Substitutions in a minibinder against a LytTR family regulator

A tyrosine on one of the target's strands stands where two binder helices reach the site, and the starting design hydrogen bonds to it from both. The target is a LytTR family transcriptional regulator from Spirosomataceae, possibly a single domain of it, and the binder is a 94-residue minibinder with three helices. All structures here are computed, and every statement about binding is a prediction drawn from a modeled interface, with nothing measured.

Target sequence: MKFHLSGLFFSVWVYTNFVRPKAQNTMKMPKILKDLSQESICYLESSVNYTLLYMRDGKSIVSGYNIKVFEQIFAKNEFIKINRSKIVNVTFIQKTFTSNRTCTVHLANGDRITIARRRLTTLKESHPAIF

Starting binder sequence: HEEAQREADERRIEELMRELERLEAEFKDLVEGRDAGLSPAERRAEVDRILQRALRARDEIKRLARANGREDLLPAVHEFLLALAYYLYPEDQQ

In silico complex, binder last:
Amino acid sequence: MKFHLSGLFFSVWVYTNFVRPKAQNTMKMPKILKDLSQESICYLESSVNYTLLYMRDGKSIVSGYNIKVFEQIFAKNEFIKINRSKIVNVTFIQKTFTSNRTCTVHLANGDRITIARRRLTTLKESHPAIF
Amino acid sequence: HEEAQREADERRIEELMRELERLEAEFKDLVEGRDAGLSPAERRAEVDRILQRALRARDEIKRLARANGREDLLPAVHEFLLALAYYLYPEDQQ
């Protein structure tokens, strides 16, 4: 079967109806963050052309901003970059498990995220309590 | 044995893509006002429900498409998710 999600048509339809924004806006603070508390965010995940925010209530939010924008916004908060694609709220980490050079954070919702080896030493120094 | 698994995966991908097409039709109906009895808040809640269902389908499609060399399907899925997100937060496009 041909898959006709109508990607081209749908993109044009969305562009015509919803994506024609004000020509000039500040791209530094996503509007999505105005309506939520930082403490309600469990972690963020980079996708190819969007960022997923996993919320404490079990919902997910999709943002068109690159994860780097969120990294800068959360730089002075209790969010840590675990690896190239994920930023985690420290308060959502239950424990860390180490097995033969691999270190994994276990999150309150049962998710598990591997800490990049390059970041492990720095994280142990900056956030020893999660180890 | 591998061919049987590949055929099963392709059927599952077809099911998931059909689900996304149904979700797209629901979204279009909502946006075009065919559900005219909904308040703006109710309409946004319905779009958010569609987004959550689409994300579940996306997770499975991504895994199956990669396992079967069908990454050609992923751009359309990502565009649909972005369209839903931009409906909810039109100022946050890049």

That tyrosine is the target's Tyr50, met by the binder's Arg58 and His78. Helix 1 of the binder lies along the target's hydrophobic N-terminal stretch, including Phe3, Leu5 and Phe10. Helix 2 crosses the strands at Leu52, Lys59 and Val62. Helix 3 runs past Tyr50 toward Phe18, and the tail reaches Lys31 and Ile32.

The first mutant, Y87M in helix 3, is predicted to be affinity-lowering. The binder's Tyr87 rests against the target's Phe18, and with methionine there the complex cannot be modeled reliably. A flexible chain may be a poor stand-in for an aromatic ring, though no new contacts are available to test that idea. The tyrosine stays.

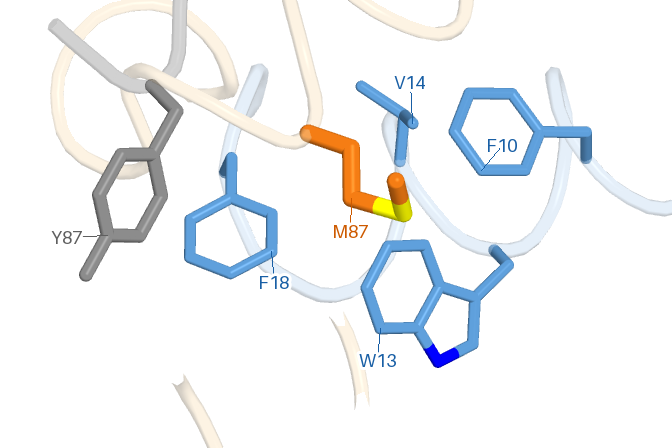
Y87M laid onto the earlier design's pose near target Phe10, Trp13, Val14 and Phe18, with the old side chain gray, the new one orange and target residues blue. Dashes in these pictures mark polar contacts in a single prediction; a bond that most other predictions lack is treated as absent in the text.

With E24A in helix 1 and R66E in helix 2, predicted binding is stronger than for the starting design. Glu24 lies against the target's Phe10, whereas alanine only grazes Leu8. Position 66 has no lasting contact with either side chain. Elsewhere, the binder's Val31 leaves target Trp13, and its Leu55 leaves target Leu52. Taking a charge away from a hydrophobic patch might help, but the contacts give no clear explanation and neither substitution is tested alone. Both are carried forward.

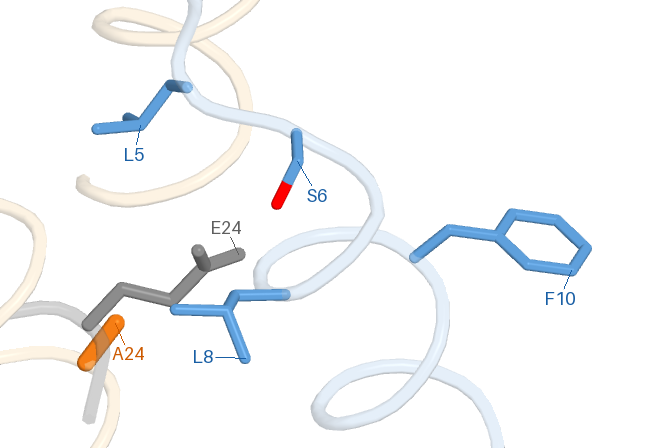
E24A beside target Leu5, Ser6, Leu8 and Phe10.

If the binder takes on E14A and A76S, its modeled engagement with the target is about the same. In helix 1, Glu14 touches the target's Phe3, and alanine keeps that contact while adding Met1. In helix 3, Ala76 and its serine replacement both just brush target Leu5. These look like tolerant positions, although opposing effects could cancel. Neither substitution is kept.

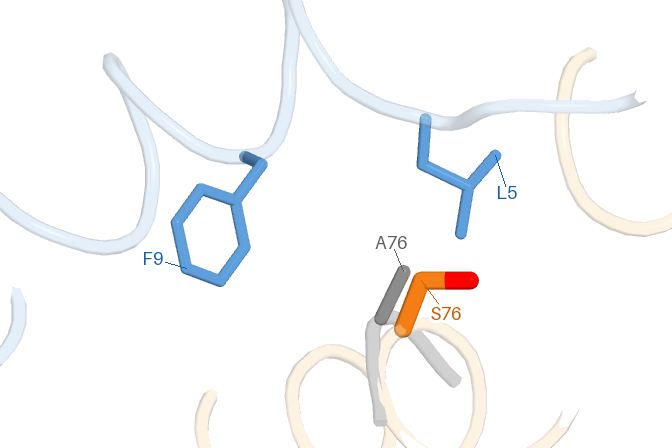
A76S beside target Leu5 and Phe9.

Once A24D and L55V are in the sequence, affinity is expected to be higher. Where Ala24 hardly reaches the target, aspartate sits against Leu8 and Phe10 and hydrogen bonds to the backbone of Phe10 and Ser11, as well as the Ser11 side chain. A short carboxylate is well suited to accepting such bonds near the start of a helix. In helix 2, Leu55 touches target Ser60 and Val62, while the smaller valine touches Leu52 and Ser60. The binder's Arg58 also gains a salt bridge to target Glu45. The credit belongs to the pair, and this mutant becomes the best design so far.

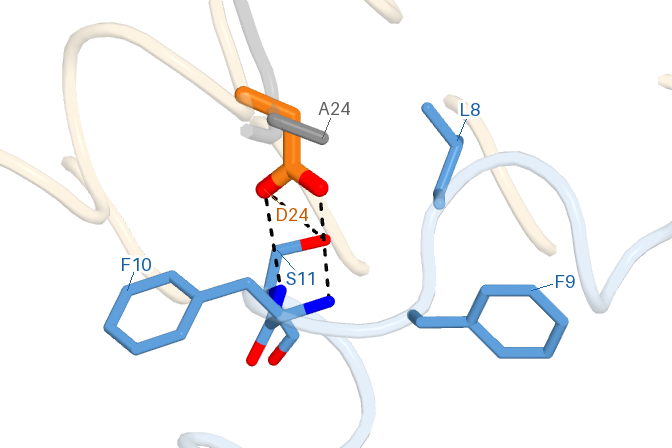
A24D beside target Leu8, Phe9, Phe10 and Ser11.

The mutant with F27V and L82F is predicted to be affinity-lowering. Phe27 in helix 1 meets the target's Phe10, and valine loses that contact. At position 82 in helix 3, phenylalanine keeps the leucine's contacts with target Pro21 and Asn49 and adds Tyr50. The binder's Glu79 also picks up a salt bridge to target Arg20. The lost aromatic pairing may outweigh these gains, but the larger ring at 82 could also be responsible. Both substitutions are dropped.

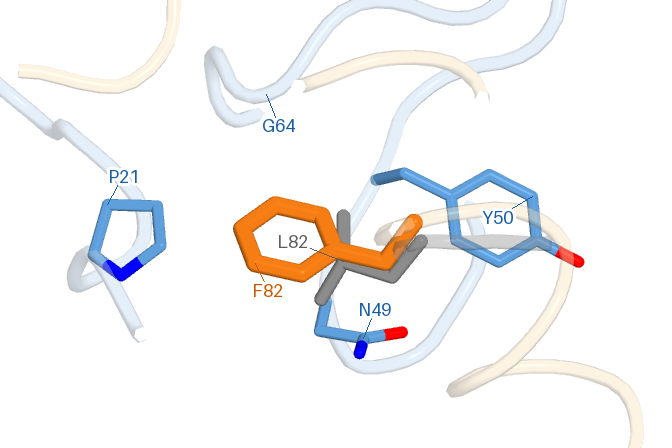
L82F beside target Pro21, Asn49, Tyr50 and Gly64.

Modeled binding strength for F80A is far lower than for the best design so far. Phe80 in helix 3 lies against the target's Ser11, and the alanine mutant yields no trustworthy placement on the target. Removing the ring probably leaves a gap, either at the interface or among the binder's own helices. Phe80 is retained.

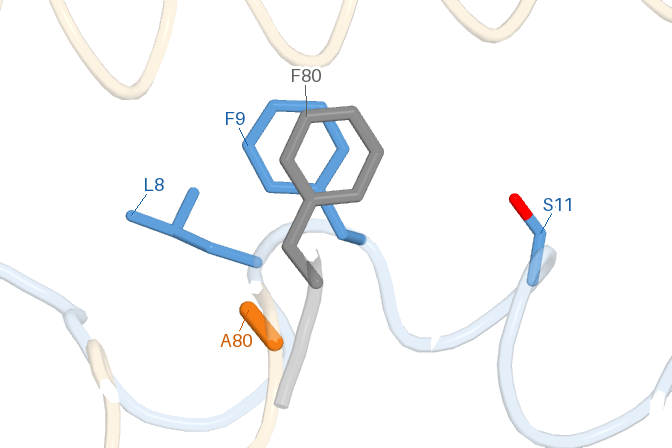
F80A beside target Leu8, Phe9 and Ser11.

If the binder takes on E79P, its engagement with the target is predicted to be enhanced. Glutamate and proline both lie against the target's Tyr15, but proline offers the aromatic face a compact, uncharged ring. Proline usually strains a helix, so it may also be reshaping helix 3. In helix 2, Asp59 now touches target Tyr54, and Lys62 forms a salt bridge with target Glu45 while coming close to the like-charged Lys86. The binder's Arg58 loses its hydrogen bond to Tyr50, and Leu82 leaves target Asn49. The gain may therefore come partly from a wider adjustment of the interface. E79P is carried forward.

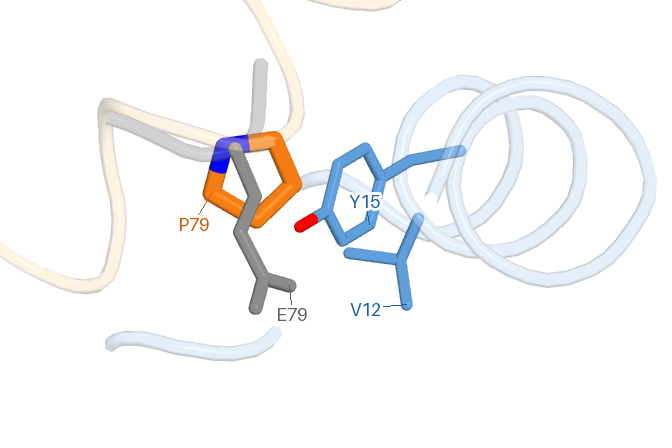
E79P beside target Val12 and Tyr15.

With Y89L in the sequence, computed affinity is much lower. Tyr89, in the loop after helix 3, leans on the target's Ile32, and the leucine mutant cannot be positioned with any certainty. Leucine is hydrophobic too, which suggests that the tyrosine's reach, flat ring or hydroxyl is what matters. The substitution is set aside.

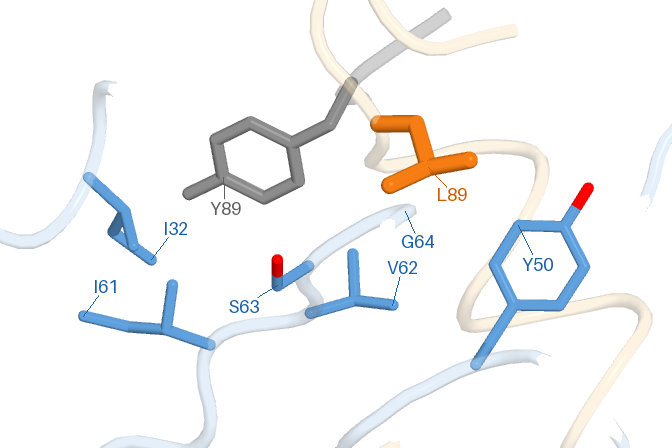
Y89L beside target Ile32, Tyr50, Ile61, Val62, Ser63 and Gly64.

K62F in helix 2 is predicted to be affinity-lowering. Phenylalanine removes the lysine's proximity to the target's Lys86, but it also gives up the salt bridge to Glu45 and makes only glancing contact with Ser47. The binder's Gln52 loses its packing against target Ser60 as well. This polar patch appears to suit a positive charge better than a ring, and Lys62 stays.

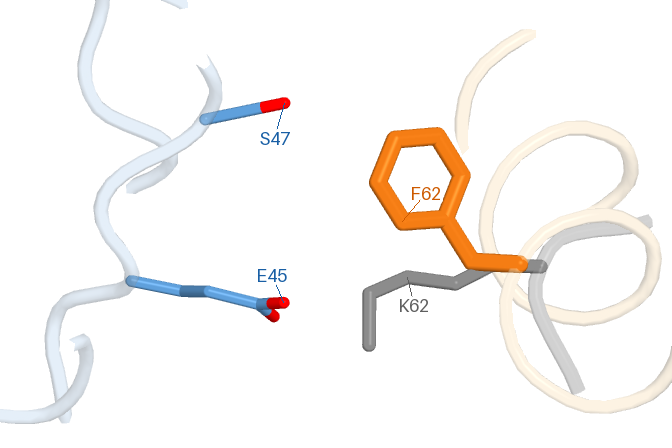
K62F beside target Glu45 and Ser47.

Predicted binding for A85V falls far below that of the best design so far. Ala85 in helix 3 sits against the target's Val62, and with valine no dependable complex emerges. The likely reason is a close fit that leaves no room for a branched side chain, although valine's weaker preference for helices could contribute. The alanine is kept.

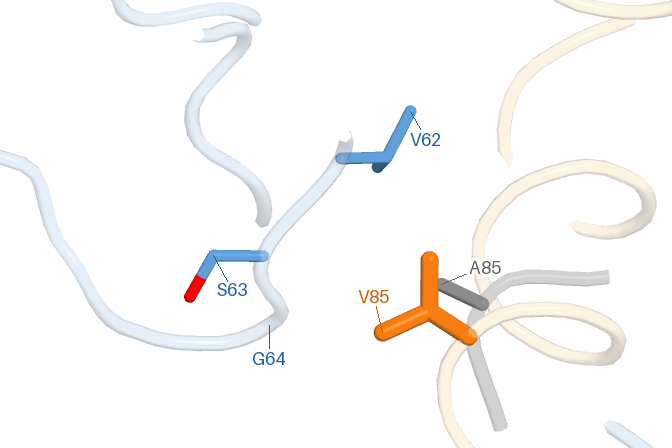
A85V beside target Val62, Ser63 and Gly64.

If the binder takes on D59N, its engagement is expected to improve. Asp59 in helix 2 touches and hydrogen bonds to the target's Tyr54, but its negative charge lies near Glu45. Asparagine gives up the packing, keeps the hydrogen bond and removes the charge. The binder's Lys62 is also no longer close to target Lys86. Relief of repulsion is the natural reading, since the two side chains are nearly the same size. This mutant is now the best design so far.

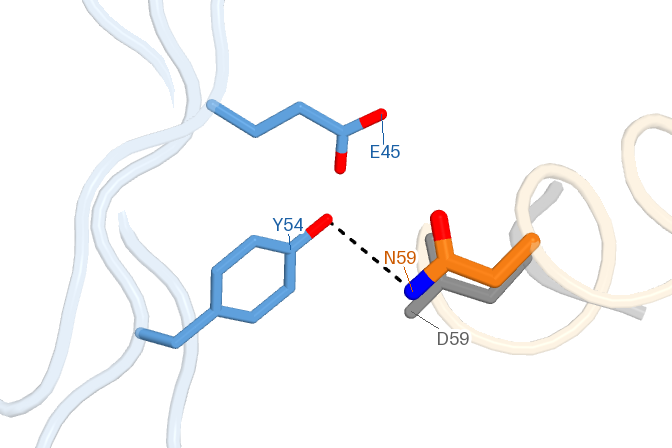
D59N beside target Glu45 and Tyr54.

Once L84Y is in the sequence, modeled affinity is lower. Leu84 in helix 3 has no persistent contact with the target, and tyrosine merely skims Ser11. Helix 1 shifts its contacts: Glu21 and Asp24 gain target Phe9 but lose Gly7 and Leu8 respectively, and Glu14 loses target Met1. The bulkier ring may disturb neighboring packing while adding little of its own. Leu84 remains.

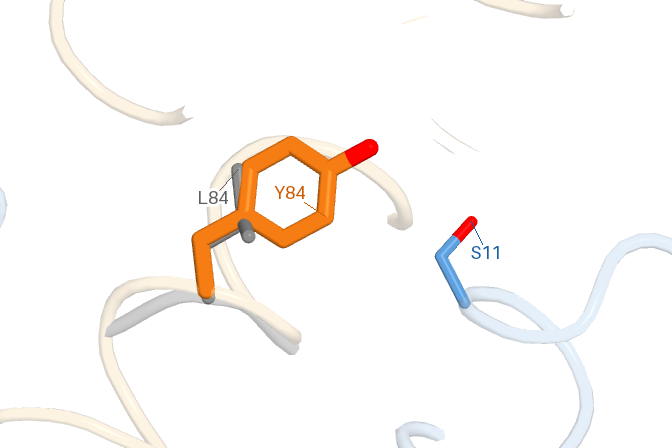
L84Y beside target Ser11.

D48Q in helix 2 is predicted to be affinity-lowering. Asp48 forms a salt bridge with the target's Lys59, whereas glutamine finds no stable partner. A new hydrogen bond from the binder's Tyr89 to target Asp35 apparently does not compensate. Neutralizing an aspartate seems to cost something here because, unlike the one at position 59, it faces an opposite charge. Asp48 is retained.

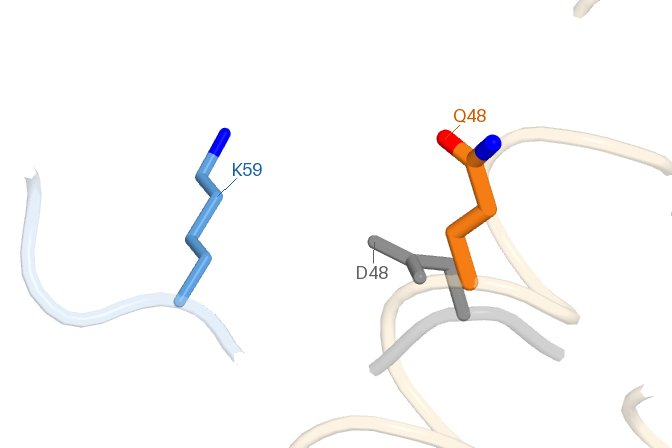
D48Q beside target Lys59.

Computed binding strength for E21Q with Q93F is level with the best design so far. In helix 1, glutamine touches the target's Gly7 just as glutamate does. In the tail, Gln93 only brushes target Arg20 and Gly64, while phenylalanine settles against Val19 and Gly64. The pair is not carried forward.

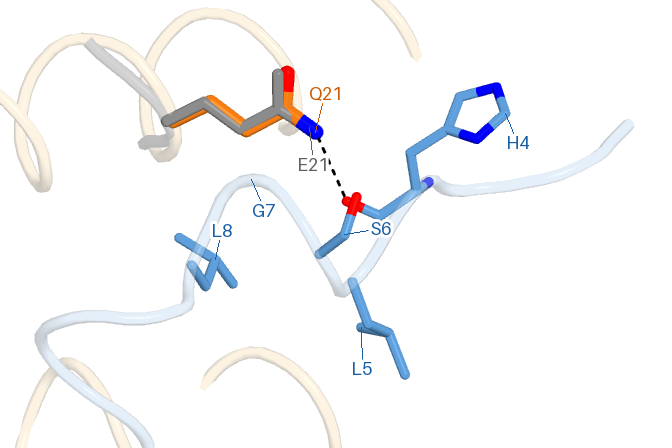
E21Q beside target His4, Leu5, Ser6, Gly7 and Leu8.

If the binder takes on Q93F alone, its engagement is predicted to be preserved. The ring again replaces the glutamine's light contacts with packing against the target's Val19 and Gly64, perhaps to little effect because a chain end is mobile. The result also suggests that E21Q is close to neutral in the preceding mutant. Gln93 stays.

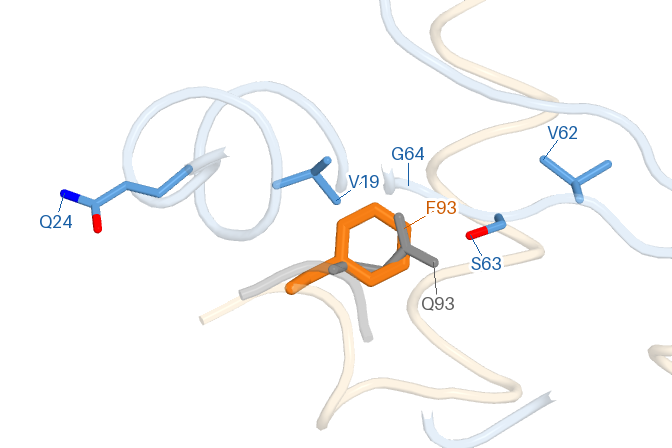
Q93F beside target Val19, Gln24, Val62, Ser63 and Gly64.

With H1S in the sequence, expected affinity is essentially unchanged. Neither histidine nor serine at the binder's N-terminus holds a contact with the target, which fits the lack of effect. The substitution is not kept.

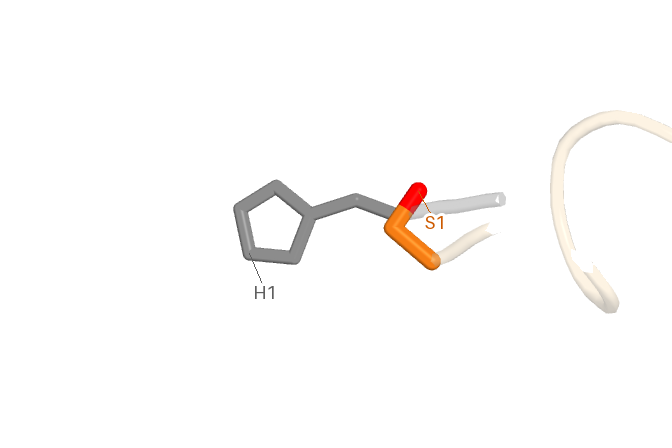
H1S, with no target residue close enough to be drawn.

E21I is predicted to be affinity-preserving. Isoleucine keeps the glutamate's contact with the target's Gly7 and adds Phe3 and Leu8, while the binder's Asp24 gains a hydrogen bond to the backbone of target Phe9. The contacts do not explain why these additions bring no benefit. Glu21 remains.

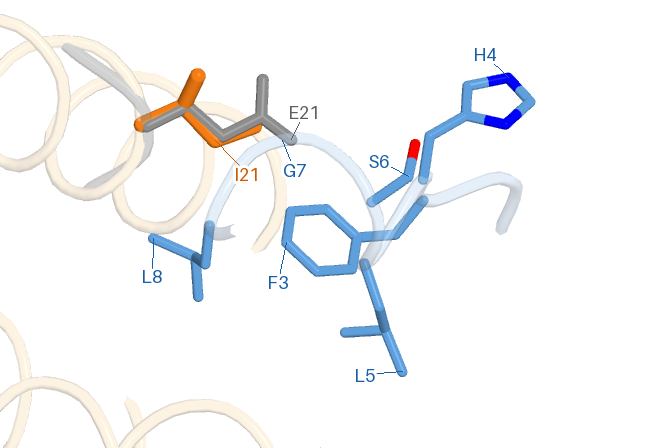
E21I beside target Phe3, His4, Leu5, Ser6, Gly7 and Leu8.

The best design overall is the one reached with D59N, which differs from the start by E24D, L55V, D59N, R66E and E79P. It is predicted to bind far better than the starting design, and its interface is modeled with confidence.

Final binder sequence: HEEAQREADERRIEELMRELERLDAEFKDLVEGRDAGLSPAERRAEVDRILQRAVRARNEIKRLAEANGREDLLPAVHPFLLALAYYLYPEDQQ

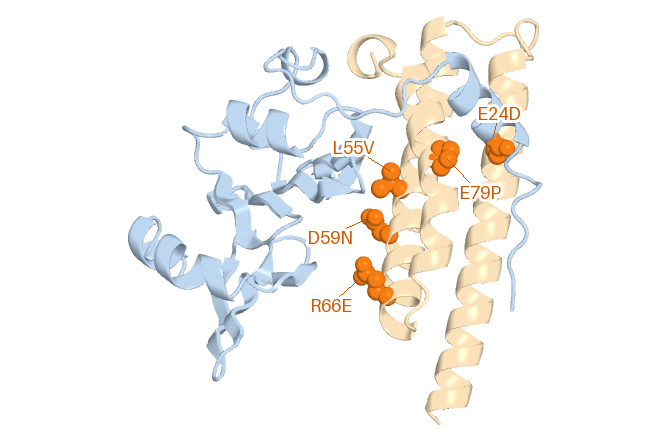
The whole final complex, with the target pale blue, the binder pale orange and the side chains that differ from the start shown as orange spheres.

Against this target, the predictions favor keeping the binder's aromatic residues at 80, 87 and 89, and probably the Phe27 that meets target Phe10. Tyr87 seems to matter even though it has no steady target contact in the final model. They favor a small alanine at 85 against target Val62, proline at 79 against target Tyr15, and leucine over tyrosine at 84. Aspartate at 24, bonded to target Phe10 and Ser11, and valine at 55 are favored as a pair, while the contribution of Glu66 is unresolved.

Along the strands, the predictions favor matched charges: the binder's Asp48 opposite target Lys59, its Lys62 alongside Arg58 opposite target Glu45, and a neutral Asn59 that bonds to target Tyr54 without repelling Glu45. The changes to avoid are trimming the aromatic residues, enlarging positions 84 and 85, breaking those salt bridges and placing an acid at 59. Extra hydrophobic contact at 21 or 93 brings no predicted gain.